Student: The target is a LytTr DNA-binding domain-containing protein from Eubacteriales, possibly a single domain of it: MKVYITENNAVTETTVEITCVEASPEVKRLEHYIMEFDSRLKGKNDGETMYVNARDVLYFESVDNRTFMYTKDNVLEAERKLYELEDTLNKKDFFRCSKSVIVNVNAIKALKPEITRNILATLETGEVVTISRRYVKAFKELIGGEA

The starting design is a 69-residue minibinder: SELERRARELEDRMRALKDEWKRILREYRESGDYSEEAQAALRAARIAVSKAQMRTKRARRAVRRLLNQ

Backbone model:
């Protein structure tokens, strides 16, 4: 599969065109992934509503029954609880890694096992989230498949 | 004007909060202290920066509206 990027300053939005022999199940999965790439999440920062693309969220955290979304530049309070987000987010990209955190696996730069059997995930910003021991088996299955 | 002065104060505070957040993040990474207390401190610093950014944005809008009278 080849991918080309053509810059055109006359366009008003980015488009994706898939050229293929047939729209196989594999091509349809790719289409679905592309459509989810531009998913938008609603949140609030200091009372002001903002929208962010799901792919830009590094992790979600529940603190005192409130849910926060962390991006590189912002912290937003989400309107949904973690269990609702878990049901709607792409499960290949977002993993509930503890009781209080859903992490974007694509934002992880490094993994370090602990003696406690947790895994420390260092994100692209240098922030660290903990994959709790209870979730480690499912996490390993997600990122590496069965070994 | 007072609006311009207020916007400048908020920008300065935002910069100070960003520096503090970066310091806390660096210490967090270098120390290896991943306790709940350390995570809460990092989270609070991140939230403070995000709120300061929004307040600065609102203050800049108010200045722009005044100058367009």
């Amino acid at each position: 599969m080849k991918v080309y990027i053509t810059e055109n300053n006359a366009v008003t939005e980015t488009t994706v065109e898939i050229t293929c022999v047939e729209a196989s199940p594999e091509v349809k999965r790719l289409e679905h992934y592309i459509m989810e790439f531009d998913s938008r999440l609603k949140g609030k920062n200091d009372g002001e509503t903002m929208y962010v693309n799901a792919r830009d969220v590094l992790y979600f955290e529940s603190v005192d029954n409130r849910t926060f979304m962390y991006t590189k530049d912002n912290v937003l309070e989400a309107e949904r609880k973690l269990y609702e987000l878990e049901d709607t987010l792409n499960k290949k990209d977002f993993f509930r890694c503890s009781k209080s955190v859903i992490v974007n696996v694509n934002a992880i730069k490094a993994l370090k096992p602990e003696i406690t059997r947790n895994i420390l995930a260092t994100l692209e910003t240098g922030e660290v989230v903990t994959i709790s021991r209870r979730y480690v088996k499912a996490f390993k299955e997600l990122i590496g498949g069965e070994a | 004007s007072e609006l311009e002065r207020r916007a400048r104060e908020l920008e300065d505070r935002m910069r100070a909060l960003k520096d503090e957040w970066k310091r806390i993040l660096r210490e967090y990474r270098e120390s290896g202290d991943y306790s709940e207390e350390a995570q809460a401190a990092l989270r609070a610093a991140r939230i403070a920066v995000s709120k300061a950014q929004m307040r600065t944005k609102r203050a800049r809008r108010a200045v722009r509206r005044l100058l367009n009278q």

How does it sit on the target?

Tutor: It has two helices joined by a loop, and the predictions find no reliable placement for it. Every structure and every change in binding here is computed, with no measurement to confirm it. Each design is made from, and compared with, the best one so far, which we call the template.

Student: I'm tempted to drop the design with Arg46 to Leu and Arg58 to Asn. Would I miss a better binder?

Tutor: No, drop it; predicted binding declines. Both mutations remove positive charge from the binder's second helix, but neither version docks convincingly, so no contact explains the decline.

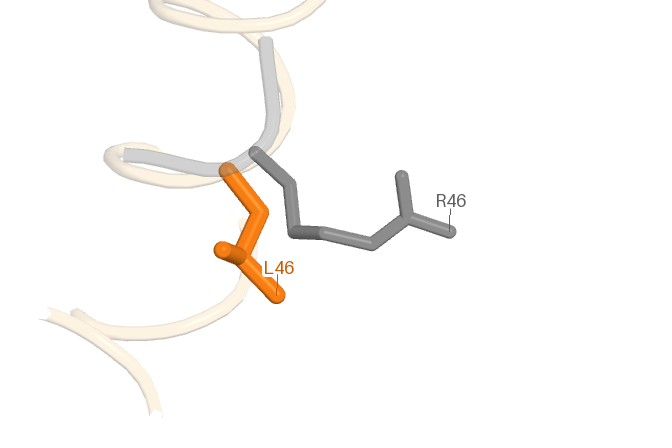
Binder Arg46 to Leu, with the old side chain gray and the new one orange; target residues would be blue, but none is near enough to draw. Only one of the repeated predictions is pictured each time, with dashes for its possible hydrogen bonds; the discussion ignores those that don't recur across predictions.

Student: Any binding penalty from Arg46 to Thr with Arg61 to Ile?

Tutor: Yes, a predicted penalty. Two second-helix arginines become beta-branched residues, which generally suit helices less well. That is only a possible reason, since the binder's placement remains uncertain.

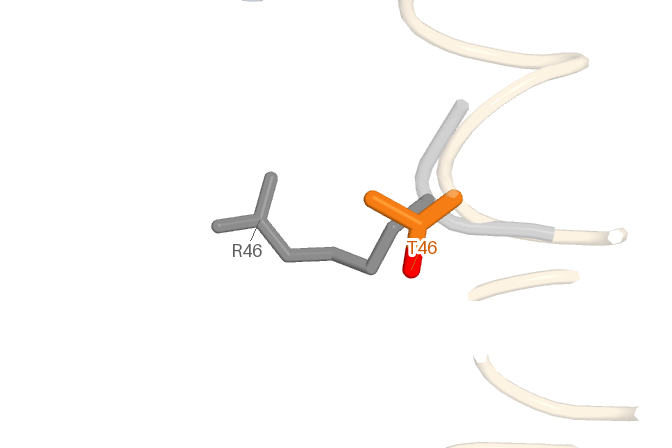
Binder Arg46 to Thr, with no target residue close enough to show.

Student: I'm thinking about Leu25 to Gln with Gln53 to Tyr. Worth it?

Tutor: Probably not; binding is predicted to fall. The first helix loses a hydrophobic side chain and the second gains an aromatic one. There are no dependable contacts to say which matters.

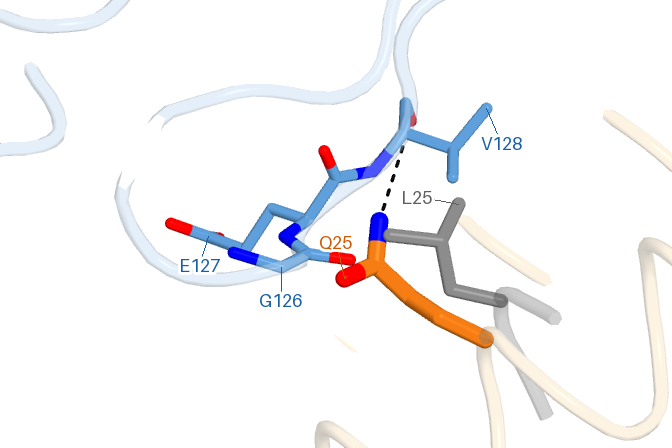
Binder Leu25 to Gln, overlaid in the new pose, with target Gly126, Glu127 and Val128.

Student: Up, down or flat: how does Arg43 to Leu with Arg46 to Val affect binding?

Tutor: Down, by prediction. Two charges about a turn apart on the second helix give way to a hydrophobic patch, which finds no definite home on the target.

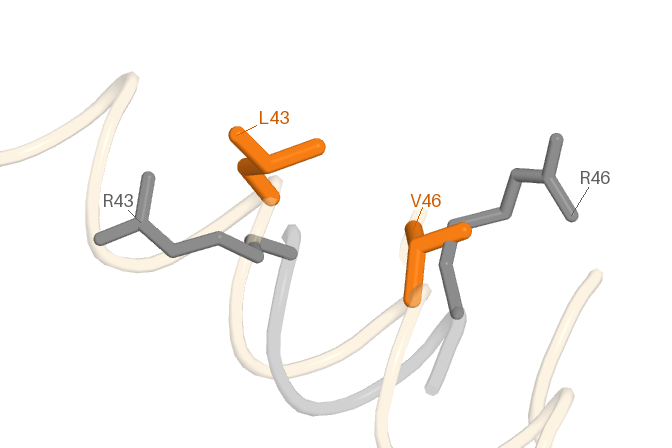
Binder Arg43 to Leu and Arg46 to Val, with no target residue within drawing range.

Student: Would skipping Tyr34 to Phe with Lys57 to Phe mean missing a better binder?

Tutor: No, modelled binding weakens. The binder's loop loses a hydroxyl, and its second helix trades a charge for a ring. The docking is too uncertain to supply a reason.

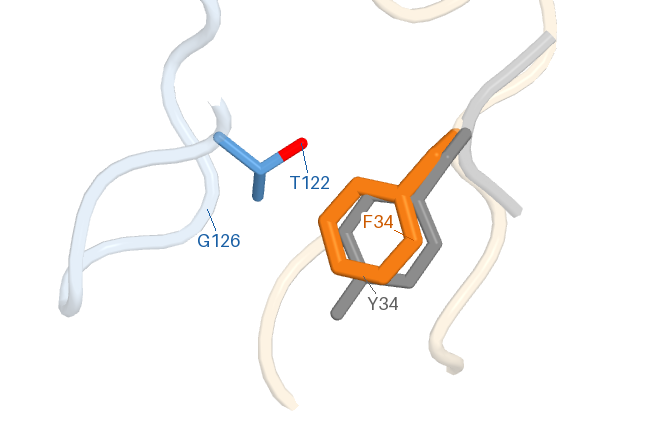
Binder Tyr34 to Phe, overlaid in the new pose, with target Thr122 and Gly126.

Student: Is there a penalty for Ser50 to Ala with Arg58 to Asn?

Tutor: Yes, one is predicted. Both lie in the second helix, where alanine is usually comfortable and asparagine less so. With no settled interface, I can't trace the loss to either.

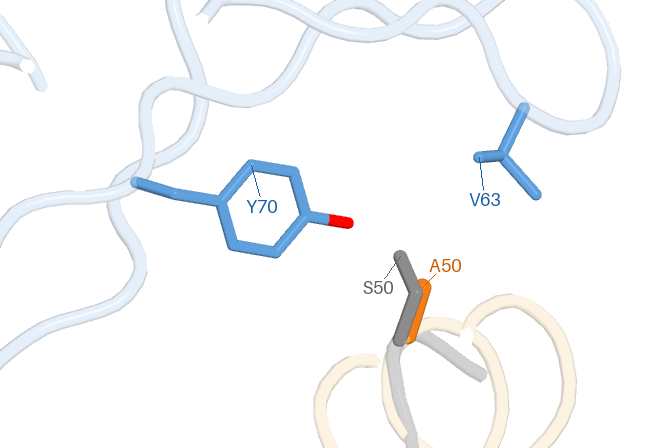
Binder Ser50 to Ala, overlaid in the new pose, with target Val63 and Tyr70.

Student: Is Arg46 to Tyr with Arg61 to Lys worth trying?

Tutor: Probably not; weaker binding is expected. One second-helix position turns aromatic while the other stays positive, and no trustworthy contacts emerge. The starting design remains the template.

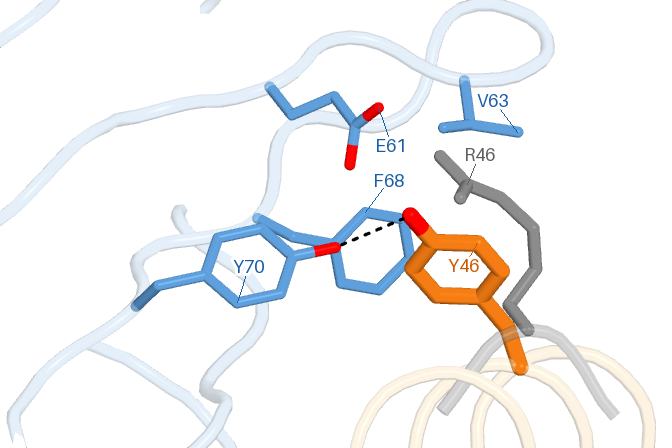
Binder Arg46 to Tyr, overlaid in the new pose, with target Glu61, Val63, Phe68 and Tyr70.

Student: Up, down or flat for Ile47 to Arg with Lys51 to Glu?

Tutor: Up, and the predicted gain is large. The binder now takes a definite position, with its second helix against the target's strands and adjoining loops. From that helix, Arg47 forms a salt bridge with target Glu61, hydrogen-bonds to target Tyr70, and rests against target Phe68, Tyr70 and Val75. Arginine plausibly suits this spot because it can lie along aromatic rings and still deliver a charge to the acid, whereas isoleucine offers only hydrophobic surface.

Binder Glu51 touches target Asp46, a meeting of like charges that looks unfavorable. Still, the mutations arrive together, so the gain belongs to the pair, and both enter the template.

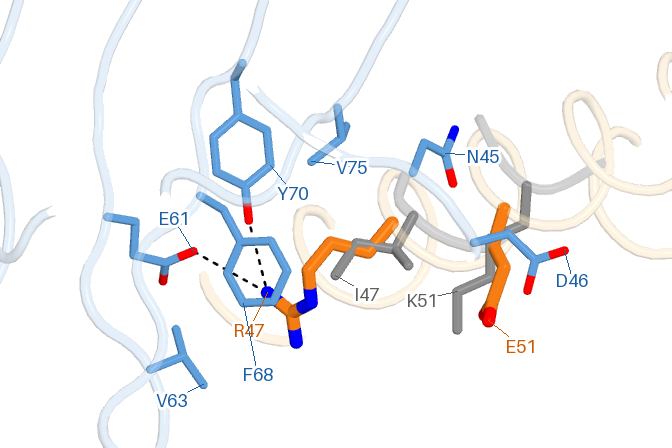
Binder Ile47 to Arg and Lys51 to Glu, with target Asp46, Glu61, Phe68, Tyr70 and Val75.

Student: I'm tempted to drop the design combining Tyr28 to Arg, Arg43 to Met, Arg47 to Ala and Arg55 to Gln. Would I miss anything?

Tutor: No; predicted binding falls sharply, and the defined pose disappears. In the template, binder Arg43 and Arg47 both pair with target Glu61, and binder Arg55 pairs with target Asp46. On the first helix, Tyr28 touches target Val128 and hydrogen-bonds to its backbone. Losing the salt bridges is a likely cause, though no single mutation can be blamed.

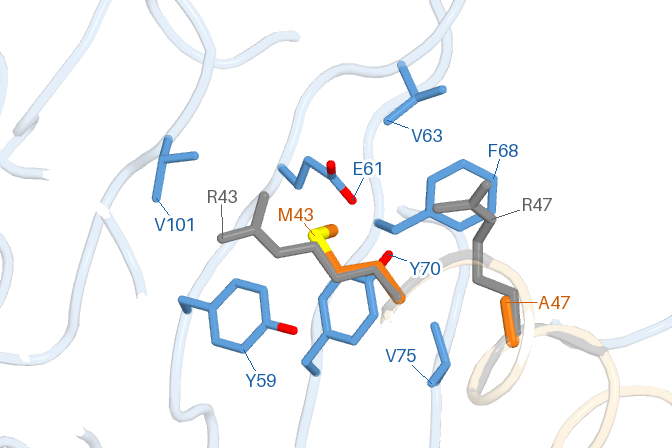
Binder Arg43 to Met and Arg47 to Ala, overlaid on the template's pose, with target Tyr59, Glu61, Phe68 and Tyr70.

Student: Any penalty from Arg29 to Gln, Arg43 to Ile, Arg55 to Leu and Arg58 to Asn?

Tutor: Yes, a heavy predicted penalty, and the placement becomes unreliable. In the template, first-helix Arg29 hydrogen-bonds to the backbone of target Thr125. The other three arginines, on the second helix, between them engage target Glu61, Asp46 and Glu48. Binder Arg47 is retained, so it apparently cannot hold this acidic surface without such support.

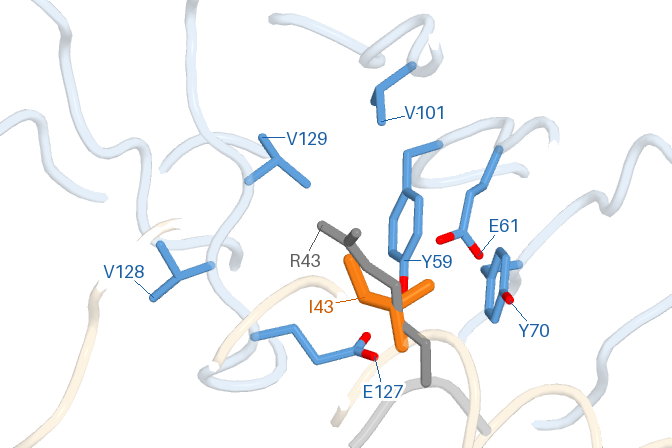
Binder Arg43 to Ile, overlaid on the template's pose, with target Tyr59, Glu61, Tyr70 and Val128.

Student: What about Arg47 to Val with Arg58 to Ser? Worth it?

Tutor: Probably not; a steep fall is predicted, with no clear docking. Valine cannot replace the salt bridge to target Glu61 or the hydrogen bond to target Tyr70. Serine, short and neutral, cannot reproduce binder Arg58's salt bridges to target Asp46 and Glu48. The helix probably loosens in two places at once.

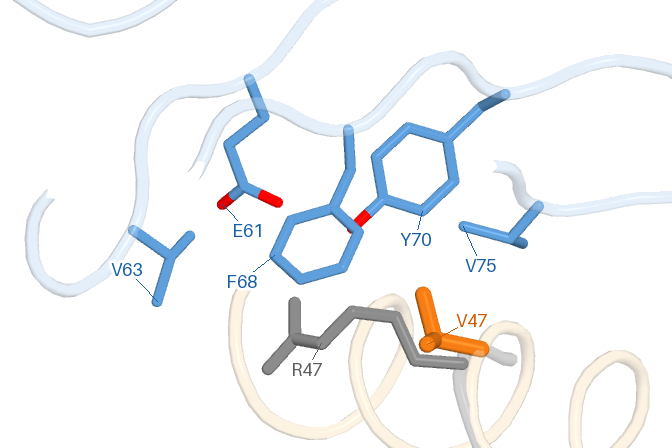
Binder Arg47 to Val, overlaid on the template's pose, with target Glu61, Phe68, Tyr70 and Val75.

Student: Up, down or flat for Tyr34 to His with Arg43 to Ile?

Tutor: Far down in the prediction, and the binder no longer settles. The template's loop Tyr34 covers target Leu120 and Val128, a hydrophobic patch that the more polar histidine may suit less well. Binder Arg43 lies against target Tyr59 and Tyr70, pairs with Glu61 and hydrogen-bonds to the backbone of Val128. Isoleucine can make neither polar link, so either mutation could contribute.

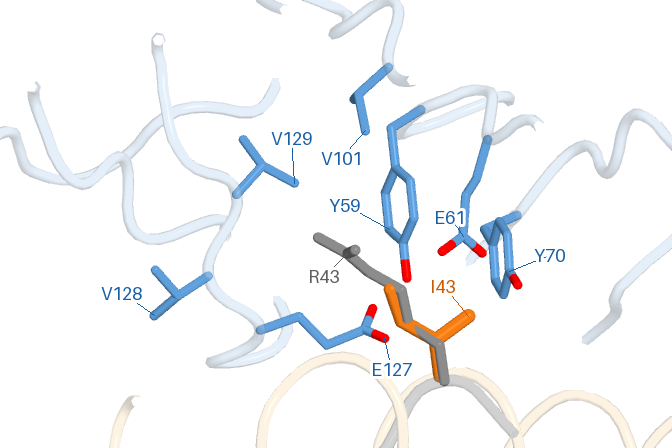
Binder Arg43 to Ile, overlaid on the template's pose, amid target Tyr59, Glu61, Tyr70, Glu127 and Val128.

Student: If I leave out Gln39 to Ser with Arg46 to Glu, do I lose a better binder?

Tutor: No; computed binding is much worse, and the pose is lost. Both sit on the second helix. Binder Gln39 touches target Val128 and hydrogen-bonds to Thr130, which serine may be too short to reach. Binder Arg46 leans on target Tyr70 and Val75, bonds to the backbone of Thr71 and Lys72, and pairs with Glu127. Glutamate would probably repel that acid. The template stays as it is.

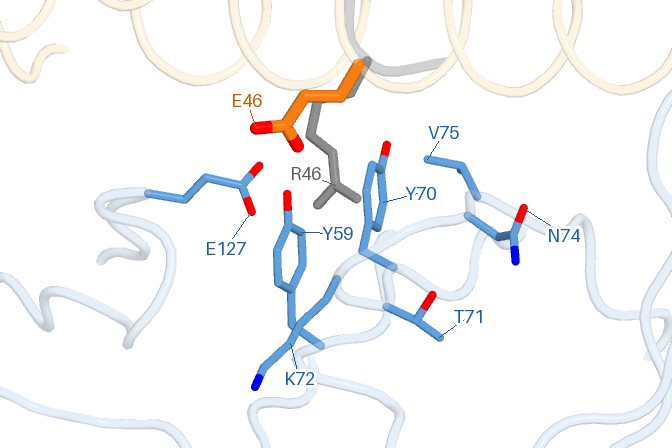
Binder Arg46 to Glu, overlaid on the template's pose, with target Tyr70, Thr71, Lys72, Val75 and Glu127.

Student: Any penalty from Arg29 to His with Arg58 to Lys?

Tutor: None; it's a predicted bonus. Where binder Arg29 bonds to the backbone of target Thr125, His29 bonds to that of Gly126 and nestles against it. Binder Lys58 keeps the salt bridge and backbone hydrogen bond to target Asp46, but now just touches Glu48 without a salt bridge. Binder Glu51 also stops pressing against target Asp46.

A snugger first helix or eased repulsion might explain the gain, though the contacts don't decide it. Both mutations join the template.

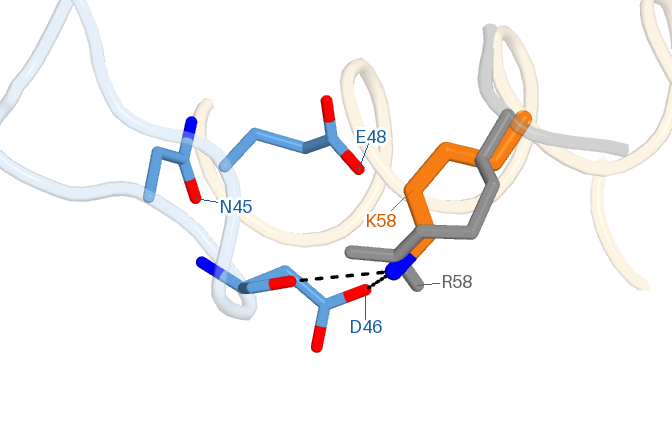
Binder Arg58 to Lys, with target Asn45, Asp46 and Glu48.

Student: I'm considering Arg47 to Ile with Lys58 to Arg. Worth it?

Tutor: Probably not; binding is predicted to drop greatly, leaving no reliable pose. Both mutations restore starting residues. Arg58 is compatible with docking in the previous template, so suspicion falls on losing Arg47's links to target Glu61 and Tyr70. Binder Glu51 is still present and evidently isn't enough to hold the pose.

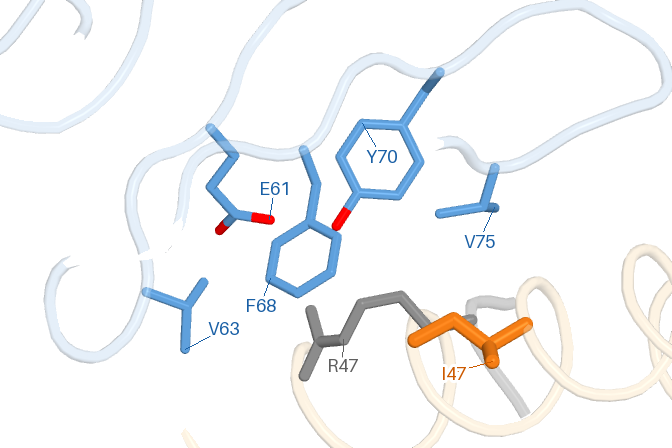
Binder Arg47 to Ile, with target Glu61, Val63, Phe68, Tyr70 and Val75.

Student: Up, down or flat for Lys22 to Glu, Tyr28 to Met, Ala41 to Arg and Met54 to Gln?

Tutor: Up, by prediction, so all four are carried forward. On the second helix, Gln54 keeps methionine's contact with target Asn45 and Asp46, reaches Met50, and hydrogen-bonds to Glu48, which methionine only touches. An amide plausibly fits this polar patch better. On the first helix, Met28 rests on target Val128 as tyrosine does.

Binder positions 22 and 41, one on each helix, make no lasting target contact before or after. Elsewhere, binder Ser50 gains a hydrogen bond to target Asn74, while His29 and Arg47 lose their packing against target Gly126 and Val75, respectively. No single mutation can claim the gain.

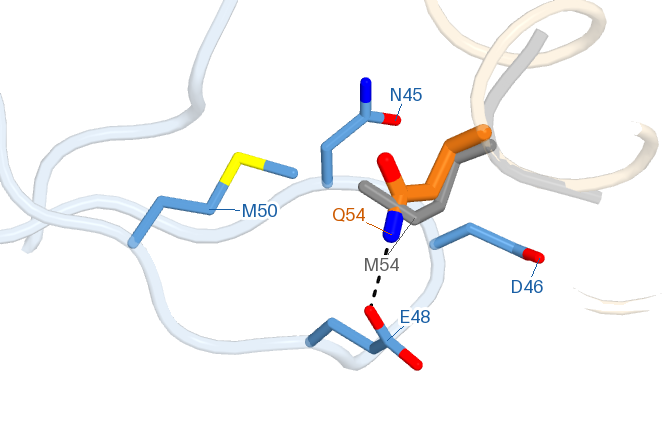
Binder Met54 to Gln, with target Asn45, Asp46, Glu48 and Met50.

Student: Which design is best overall?

Tutor: That latest template, which has a confidently modelled interface and is predicted to bind far better than the start: SELERRARELEDRMRALKDEWERILREMHESGDYSEEAQARLRAARRAVSEAQQRTKKARRAVRRLLNQ

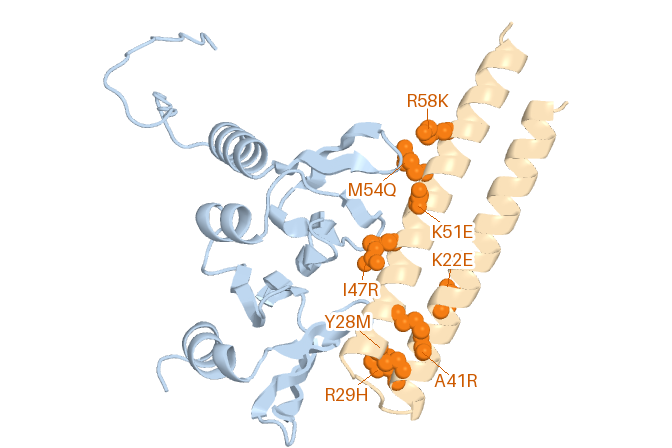
The whole final complex, with the target pale blue, the binder pale orange and the side chains that differ from the start as orange spheres.

Student: So what does this target want from a binder?

Tutor: The predictions favor a helix presenting long, positive side chains to the target's acids. At the center, binder Arg43, Arg46 and Arg47 gather around target Tyr70 and pair with Glu61 or Glu127. Farther along, binder Arg55, Lys58 and Arg61 meet target Asp46 or Glu48. Neutral polar residues add hydrogen bonds: binder Gln39 to target Thr130, Ser50 to target Asn45 and Asn74, and Gln54 to target Glu48.

They also favor hydrophobic or aromatic cover over target Leu120 and Gly126 through Val128, supplied by binder Trp21, Leu25, Met28, Tyr34 and Leu42, with His29 bonding to the target backbone.

They disfavor small or hydrophobic replacements at binder positions 43 and 47, an acid at 46, and neutral residues at 55 and 58. Because every design changes several residues, these preferences are inferred from combinations. The common thread is to keep a positive charge within reach of each acidic patch.